# Reading a nanobody interface, substitution by substitution

Our starting design is a 123-residue nanobody that rests its CDR loops and part of its framework against the strands of its target, a halobacterial output domain-containing protein from Halomicrobium.

Target sequence: MDSDDSTVYMIRGDTGDEWVSPTPAEDVIVESLRSASDLTAAEIDDLGSYVDADELAAVVNGSDEAITFAVEGYDVTVTSDGDVAVE

Starting nanobody: QVQLQESGGGLVQAGGSLRLSCAASGQTLSNYVMGWFRQAPGKEREFVALIILSVGITYYADSVQGRFTISRDNAETTVYLQMNSLKPEDTAVYYCAAWRVSYSGSSGPEYYWGQGTQVTVSS

Co-folded model of the target and the binder:
Amino acid sequence: MDSDDSTVYMIRGDTGDEWVSPTPAEDVIVESLRSASDLTAAEIDDLGSYVDADELAAVVNGSDEAITFAVEGYDVTVTSDGDVAVE
Amino acid sequence: QVQLQESGGGLVQAGGSLRLSCAASGQTLSNYVMGWFRQAPGKEREFVALIILSVGITYYADSVQGRFTISRDNAETTVYLQMNSLKPEDTAVYYCAAWRVSYSGSSGPEYYWGQGTQVTVSS
Repeated sequence: MDSDDSTVYMIRGDTGDEWVSPTPAEDVIVESLRSASDLTAAEIDDLGSYVDADELAAVVNGSDEAITFAVEGYDVTVTSDGDVAVE
Repeated sequence: QVQLQESGGGLVQAGGSLRLSCAASGQTLSNYVMGWFRQAPGKEREFVALIILSVGITYYADSVQGRFTISRDNAETTVYLQMNSLKPEDTAVYYCAAWRVSYSGSSGPEYYWGQGTQVTVSS
């Protein structure tokens, strides 16, 4: 739905890397979950079902160090350096 | 394909201002990012600023935050880089780039590049 401007973007790449790009945080998280689990994209709800957009934005923007939230039985941790870990 | 045309580079004294422009043609850019990179002699190309064209969200390298402003026109085919409070360290060839908003794993996006425009800041 394109009526909500609450999309959080993670900046992929780094000042030392050859590339930089904004990527929707949801896309990064879904890819990490699918790499670490048997979950399909259809089994994962919209990101707002699992974590508050403002809280996630605070981590991604560097105001907070990290946030951990549950997605379909997995713990997802996003850190301010742009890493996503799934347990 | 996207083709990019830069303009606005030149010589300016430290503390001065320049405005770079980059016009894009060749296809609709609804899911694109545009931005600027720069390369000084003997250094690697580095990120300067970007704008997500459809929503107007911007992001800046730490070294230019607060001094440079990236913006876009209503047609979303031209982006501008307003460079204020210029320093000799800003001297570089500035490259316009365009690319799709996507997650590409470890290999990064496929950039379309302009030819570059020289900015020289004298002390």

Numbering runs sequentially along each chain, without an antibody scheme. The binder's V33, L50 and I52 gather around target P22, while its P109 and Y111 lie against target W19. Binder W99 hydrogen-bonds to target S21, and the framework's F47 covers target V20.

Every structure and change in binding here is predicted rather than measured. Each step makes substitutions in the current lead, the best nanobody so far.

## CDR2 and CDR3 along the target's strands

Does the I52Y, Y59F variant represent an improvement in binding? No, the prediction is a large regression. In the lead's CDR2, I52 sits against target Y9 and P22, and Y59 against target I11. The variant cannot be placed reliably. Tyrosine may crowd the space isoleucine fills, but the hydroxyl lost at 59 could also matter.

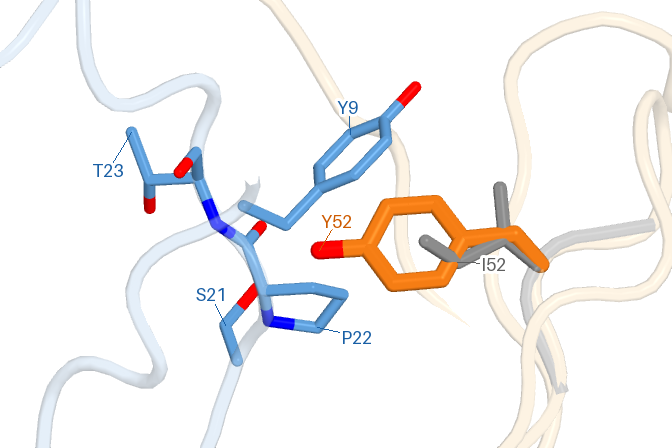
I52Y laid onto the earlier pose near target Y9 and P22, with the old side chain gray, the new one orange and target residues blue. In every panel, a dashed line is a polar contact in that particular model; the text counts only contacts that most of the models share.

What's the verdict on S102T with S107T? Neutral: predicted binding is about the same, so the lead stays. Binder position 102 trades a backbone hydrogen bond to target T23 for a graze of target P24, and 107 still only brushes target W19. That bond appears dispensable.

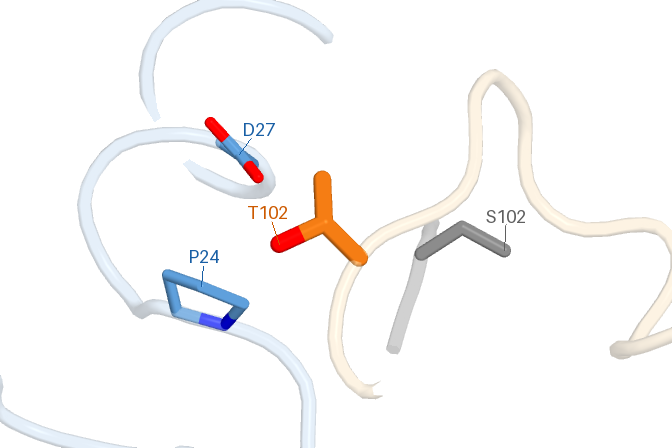
S102T beside target P24 and D27.

Does binding survive Y59I and R100F intact? No, it is predicted to weaken. The binder gives up a ring against target I11 and an arginine that hardly reaches target S21. No dependable pose emerges to tell us which matters.

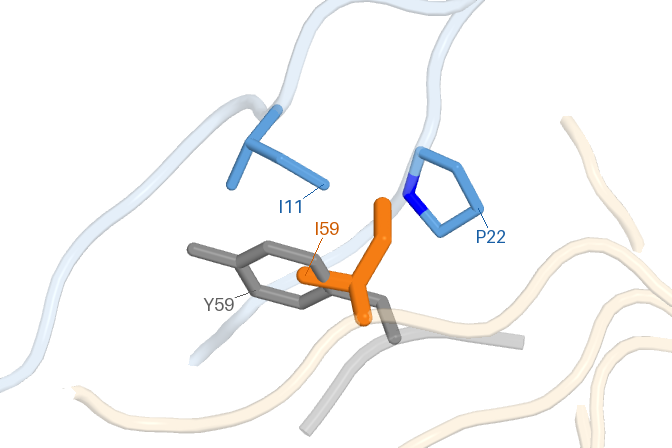
Y59I beside target I11 and P22.

Is Y59I with Y103L an upgrade over the current lead? No, it's a steep predicted downgrade, again with uncertain placement. Binder Y103 only skims target T23 beforehand, which explains little. Both variants carrying Y59I fare poorly, hinting that a branched side chain suits target I11 less than a flat ring.

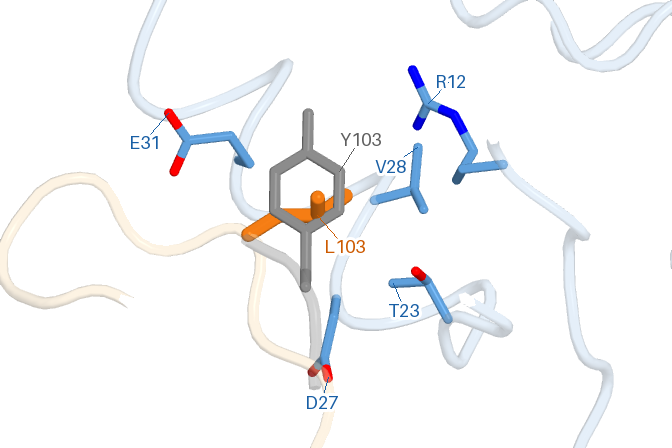
Y103L near target T23, D27 and E31.

Do V101I and G108P cost us anything? No, they gain predicted binding, and both are carried forward. Binder I101 keeps valine's contact with target Y9, though not with P24 in this model. Binder P108 presses against target W19, which glycine scarcely met.

Between them, binder Y103 now meets target D27, and binder S104 and S106 hydrogen-bond to target E31. Proline may stiffen CDR3 into a shape that reaches this helix, though neither substitution can take sole credit.

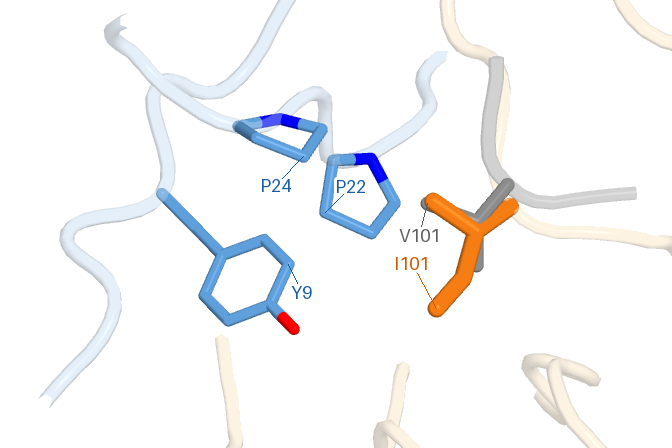
V101I beside target Y9, P22 and P24.

In which direction do Y103F and Y111D push binding? Sharply downward, the prediction says, leaving no trustworthy pose. In the lead, Y103 rests on target P24 and D27, while Y111 lies against target W19 and hydrogen-bonds to the backbone of target V20. Aspartate lacks tyrosine's ring and reach, making Y111D the likelier cause.

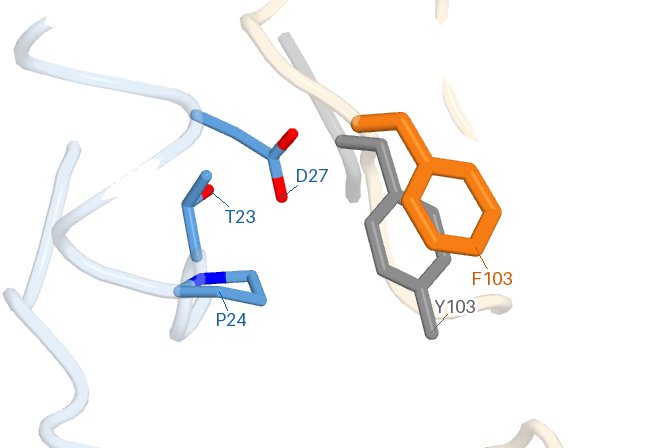
Y103F laid onto the earlier pose near target T23, P24 and D27.

Does the Y59H, S107R variant improve binding? Yes, an improvement is predicted, and it becomes the lead. Binder H59 keeps a polar ring against target I11, and binder R107, like serine, just brushes target W19. The new contacts arise in the framework: E44 meets target E18, and F47 forms a backbone-to-backbone hydrogen bond with target D17. Arginine's charge may suit this acidic target, but the local contacts don't explain the gain.

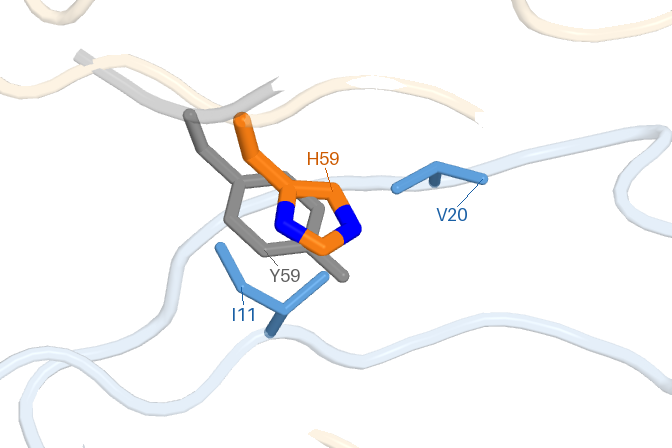
Y59H beside target I11 and V20.

## CDR3 over target S21 to P24

What's the verdict on S102P with Y103T? Favorable: predicted binding improves, and both join the lead. Binder P102 settles against target S21, giving up serine's backbone bond to target T23. Binder T103 only grazes target T23 and D27, whereas tyrosine rested on target P24 and D27. Perhaps a more rigid loop repays those lost contacts.

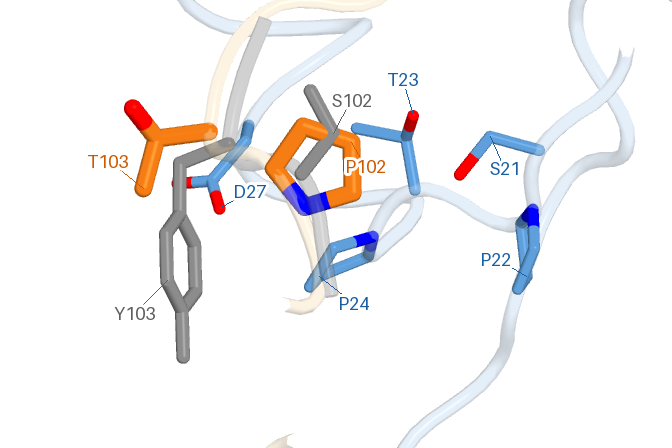
S102P and Y103T near target S21, T23, P24 and D27.

Does binding survive I101L and P108E intact? No, it weakens greatly in the prediction. Binder I101 touches target Y9 and P24 in the current lead, while leucine touches Y9 and P22. Binder E108 finds no steady partner in place of target W19. The framework's contacts with target D17 and E18 go too, as does a backbone bond from binder G105 to target R12. Swapping a well-seated proline for a negative charge plausibly hurts against so acidic a target.

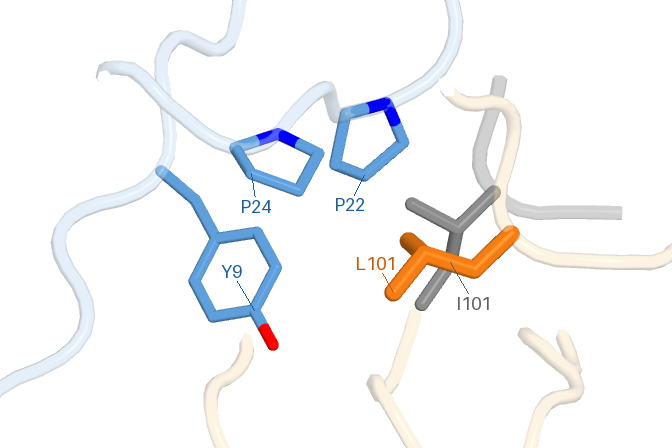
I101L beside target Y9, P22 and P24.

Is I101A with P102Y an upgrade? No, it's a large computed downgrade. Binder A101 loses target Y9 and P24 and hardly reaches P22. Binder Y102 regains the backbone bond to target T23, and framework F37 meets target W19, but binder G105 and S106 lose their bonds to target E31. Lost hydrophobic bulk and lost rigidity may both contribute.

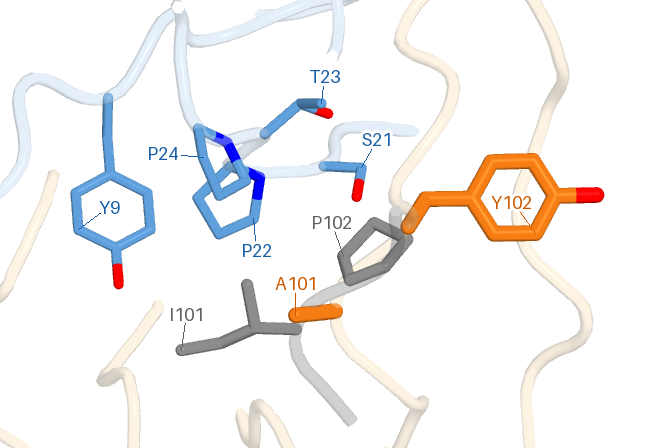
I101A and P102Y near target Y9, S21, T23 and P24.

Do P102E and S106G cost us anything? Yes, much predicted binding is lost. Binder E102 leaves target S21 and hovers by target T23, P24 and D27, where like charges may repel. Binder G106 has no hydroxyl for target E31 and merely skims target W19. The binder also loses S104's bond to target E31, G105's bond to target R12 and E44's contact with target E18, suggesting a wider loosening.

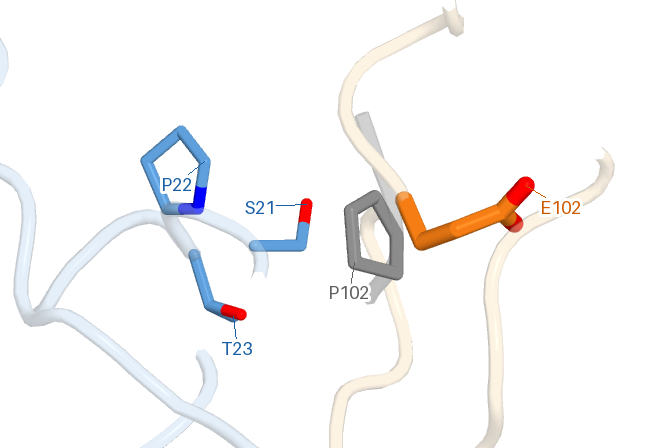
P102E beside target S21, P22 and T23.

In which direction do T103M and Y111P push binding? Far downward, by prediction, and the variant has no reliable placement. Binder T103 has only glancing contacts, with target T23 and D27. Binder Y111 seems the greater loss, since proline offers neither an aromatic ring for target W19 nor a hydrogen-bond donor for target V20.

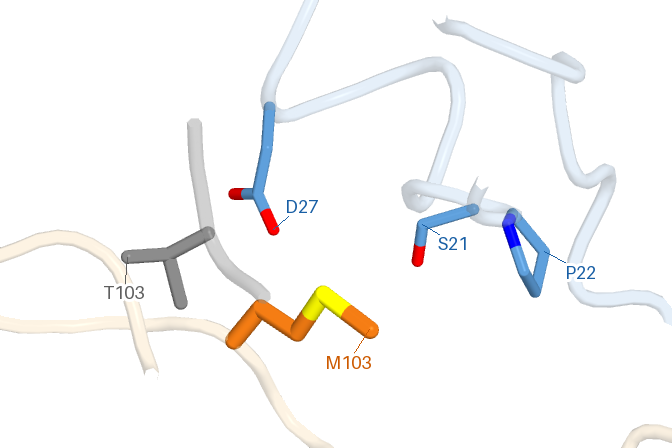
T103M laid onto the earlier pose near target S21, P22 and D27.

## The CDR3 tip, between the target's helix and W19

Does the I52L, G105Q variant represent an improvement? No, a large regression is predicted. Binder L52 keeps isoleucine's contacts with target Y9 and P22. Binder Q105 leans on target V28 and E31, replacing glycine's backbone bonds to target R12 and E31. The framework's contacts with target D17 and E18 vanish, and binder I101 leaves target P24. A side chain at 105 may pry the loop away, although I52L could contribute.

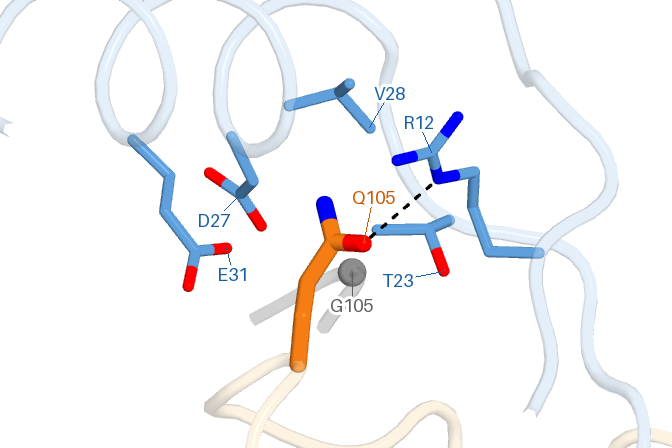
G105Q near target R12, V28 and E31.

What's the verdict on S106T with Y111N? Unfavorable, with much weaker predicted binding and no dependable pose. Threonine could in principle keep serine's bond to target E31, but asparagine cannot cover target W19 as tyrosine does. Suspicion again falls on losing binder Y111, though it is never replaced alone.

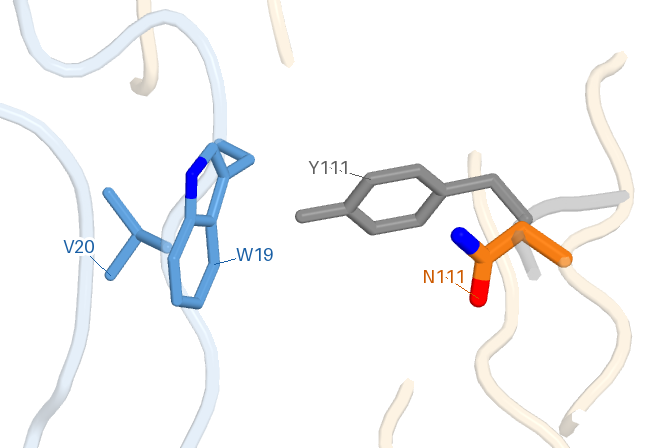
Y111N laid onto the earlier pose near target W19 and V20.

Does binding survive S106K and R107I intact? Yes, predicted binding holds about level, and the lead is unchanged. Binder K106 lies along target E31 and hydrogen-bonds to target S35 instead, perhaps offsetting the bond lost between binder G105 and target R12. Binder position 107 still only brushes target W19, so arginine there seems inessential, at least with lysine next door.

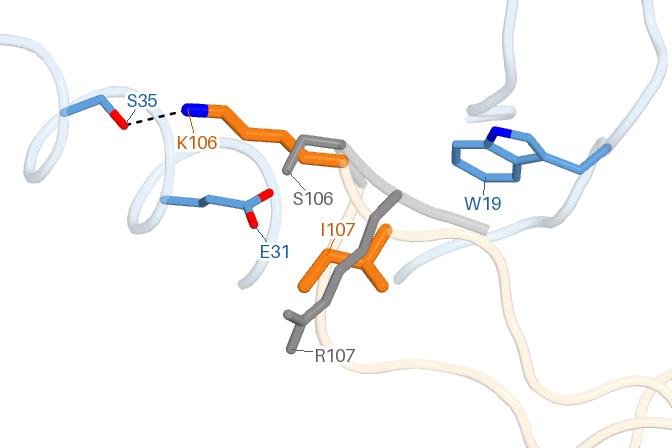
S106K and R107I near target W19, E31 and S35.

Is S104A with R107P an upgrade? No, it's a predicted downgrade. Binder A104 exchanges serine's bond to target E31 for a backbone bond to target R12 and contact with target D27, V28 and E31. Binder P107 loses even the light touch on target W19. The framework's contacts with target D17 and E18 disappear, as does binder I101's with target P24, so the local gains may come at the expense of the overall fit.

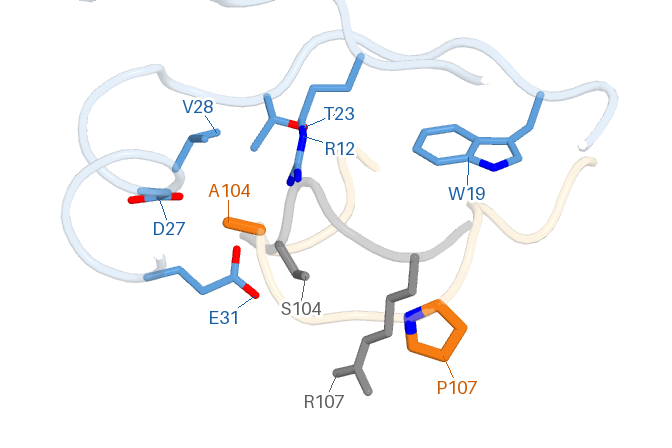
S104A and R107P near target R12, W19, D27 and E31.

## The whole interface

The best design carries Y59H, V101I, S102P, Y103T, S107R and G108P. It is predicted to bind far better than the start, with moderate confidence in the modelled interface.

Its sequence: QVQLQESGGGLVQAGGSLRLSCAASGQTLSNYVMGWFRQAPGKEREFVALIILSVGITHYADSVQGRFTISRDNAETTVYLQMNSLKPEDTAVYYCAAWRIPTSGSRPPEYYWGQGTQVTVSS

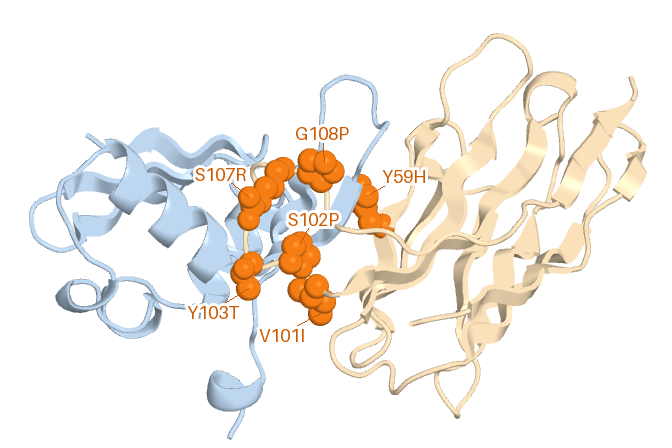
The final complex, with the target pale blue, the binder pale orange and side chains that differ from the start as orange spheres.

So what does this target want? Because substitutions come in pairs, single-position preferences are inferences. The predictions favor hydrophobic cover for target Y9, P22 and P24, supplied by binder V33, L50, I52, I57 and I101, plus a polar ring at binder 59 against target I11. Around target W19, V20 and S21, they favor the binder's aromatic F47, W99 and Y111 and its prolines at 102, 108 and 109. Toward target R12 and E31, they favor a compact, hydrogen-bonding tip of binder S104, G105 and S106, with some latitude at 106 and 107.

On the binder, the predictions argue against replacing Y111, exchanging the isoleucines at 52 and 101 even for leucine, adding bulk at 105, putting proline at 107, or placing acidic side chains at 102 or 108.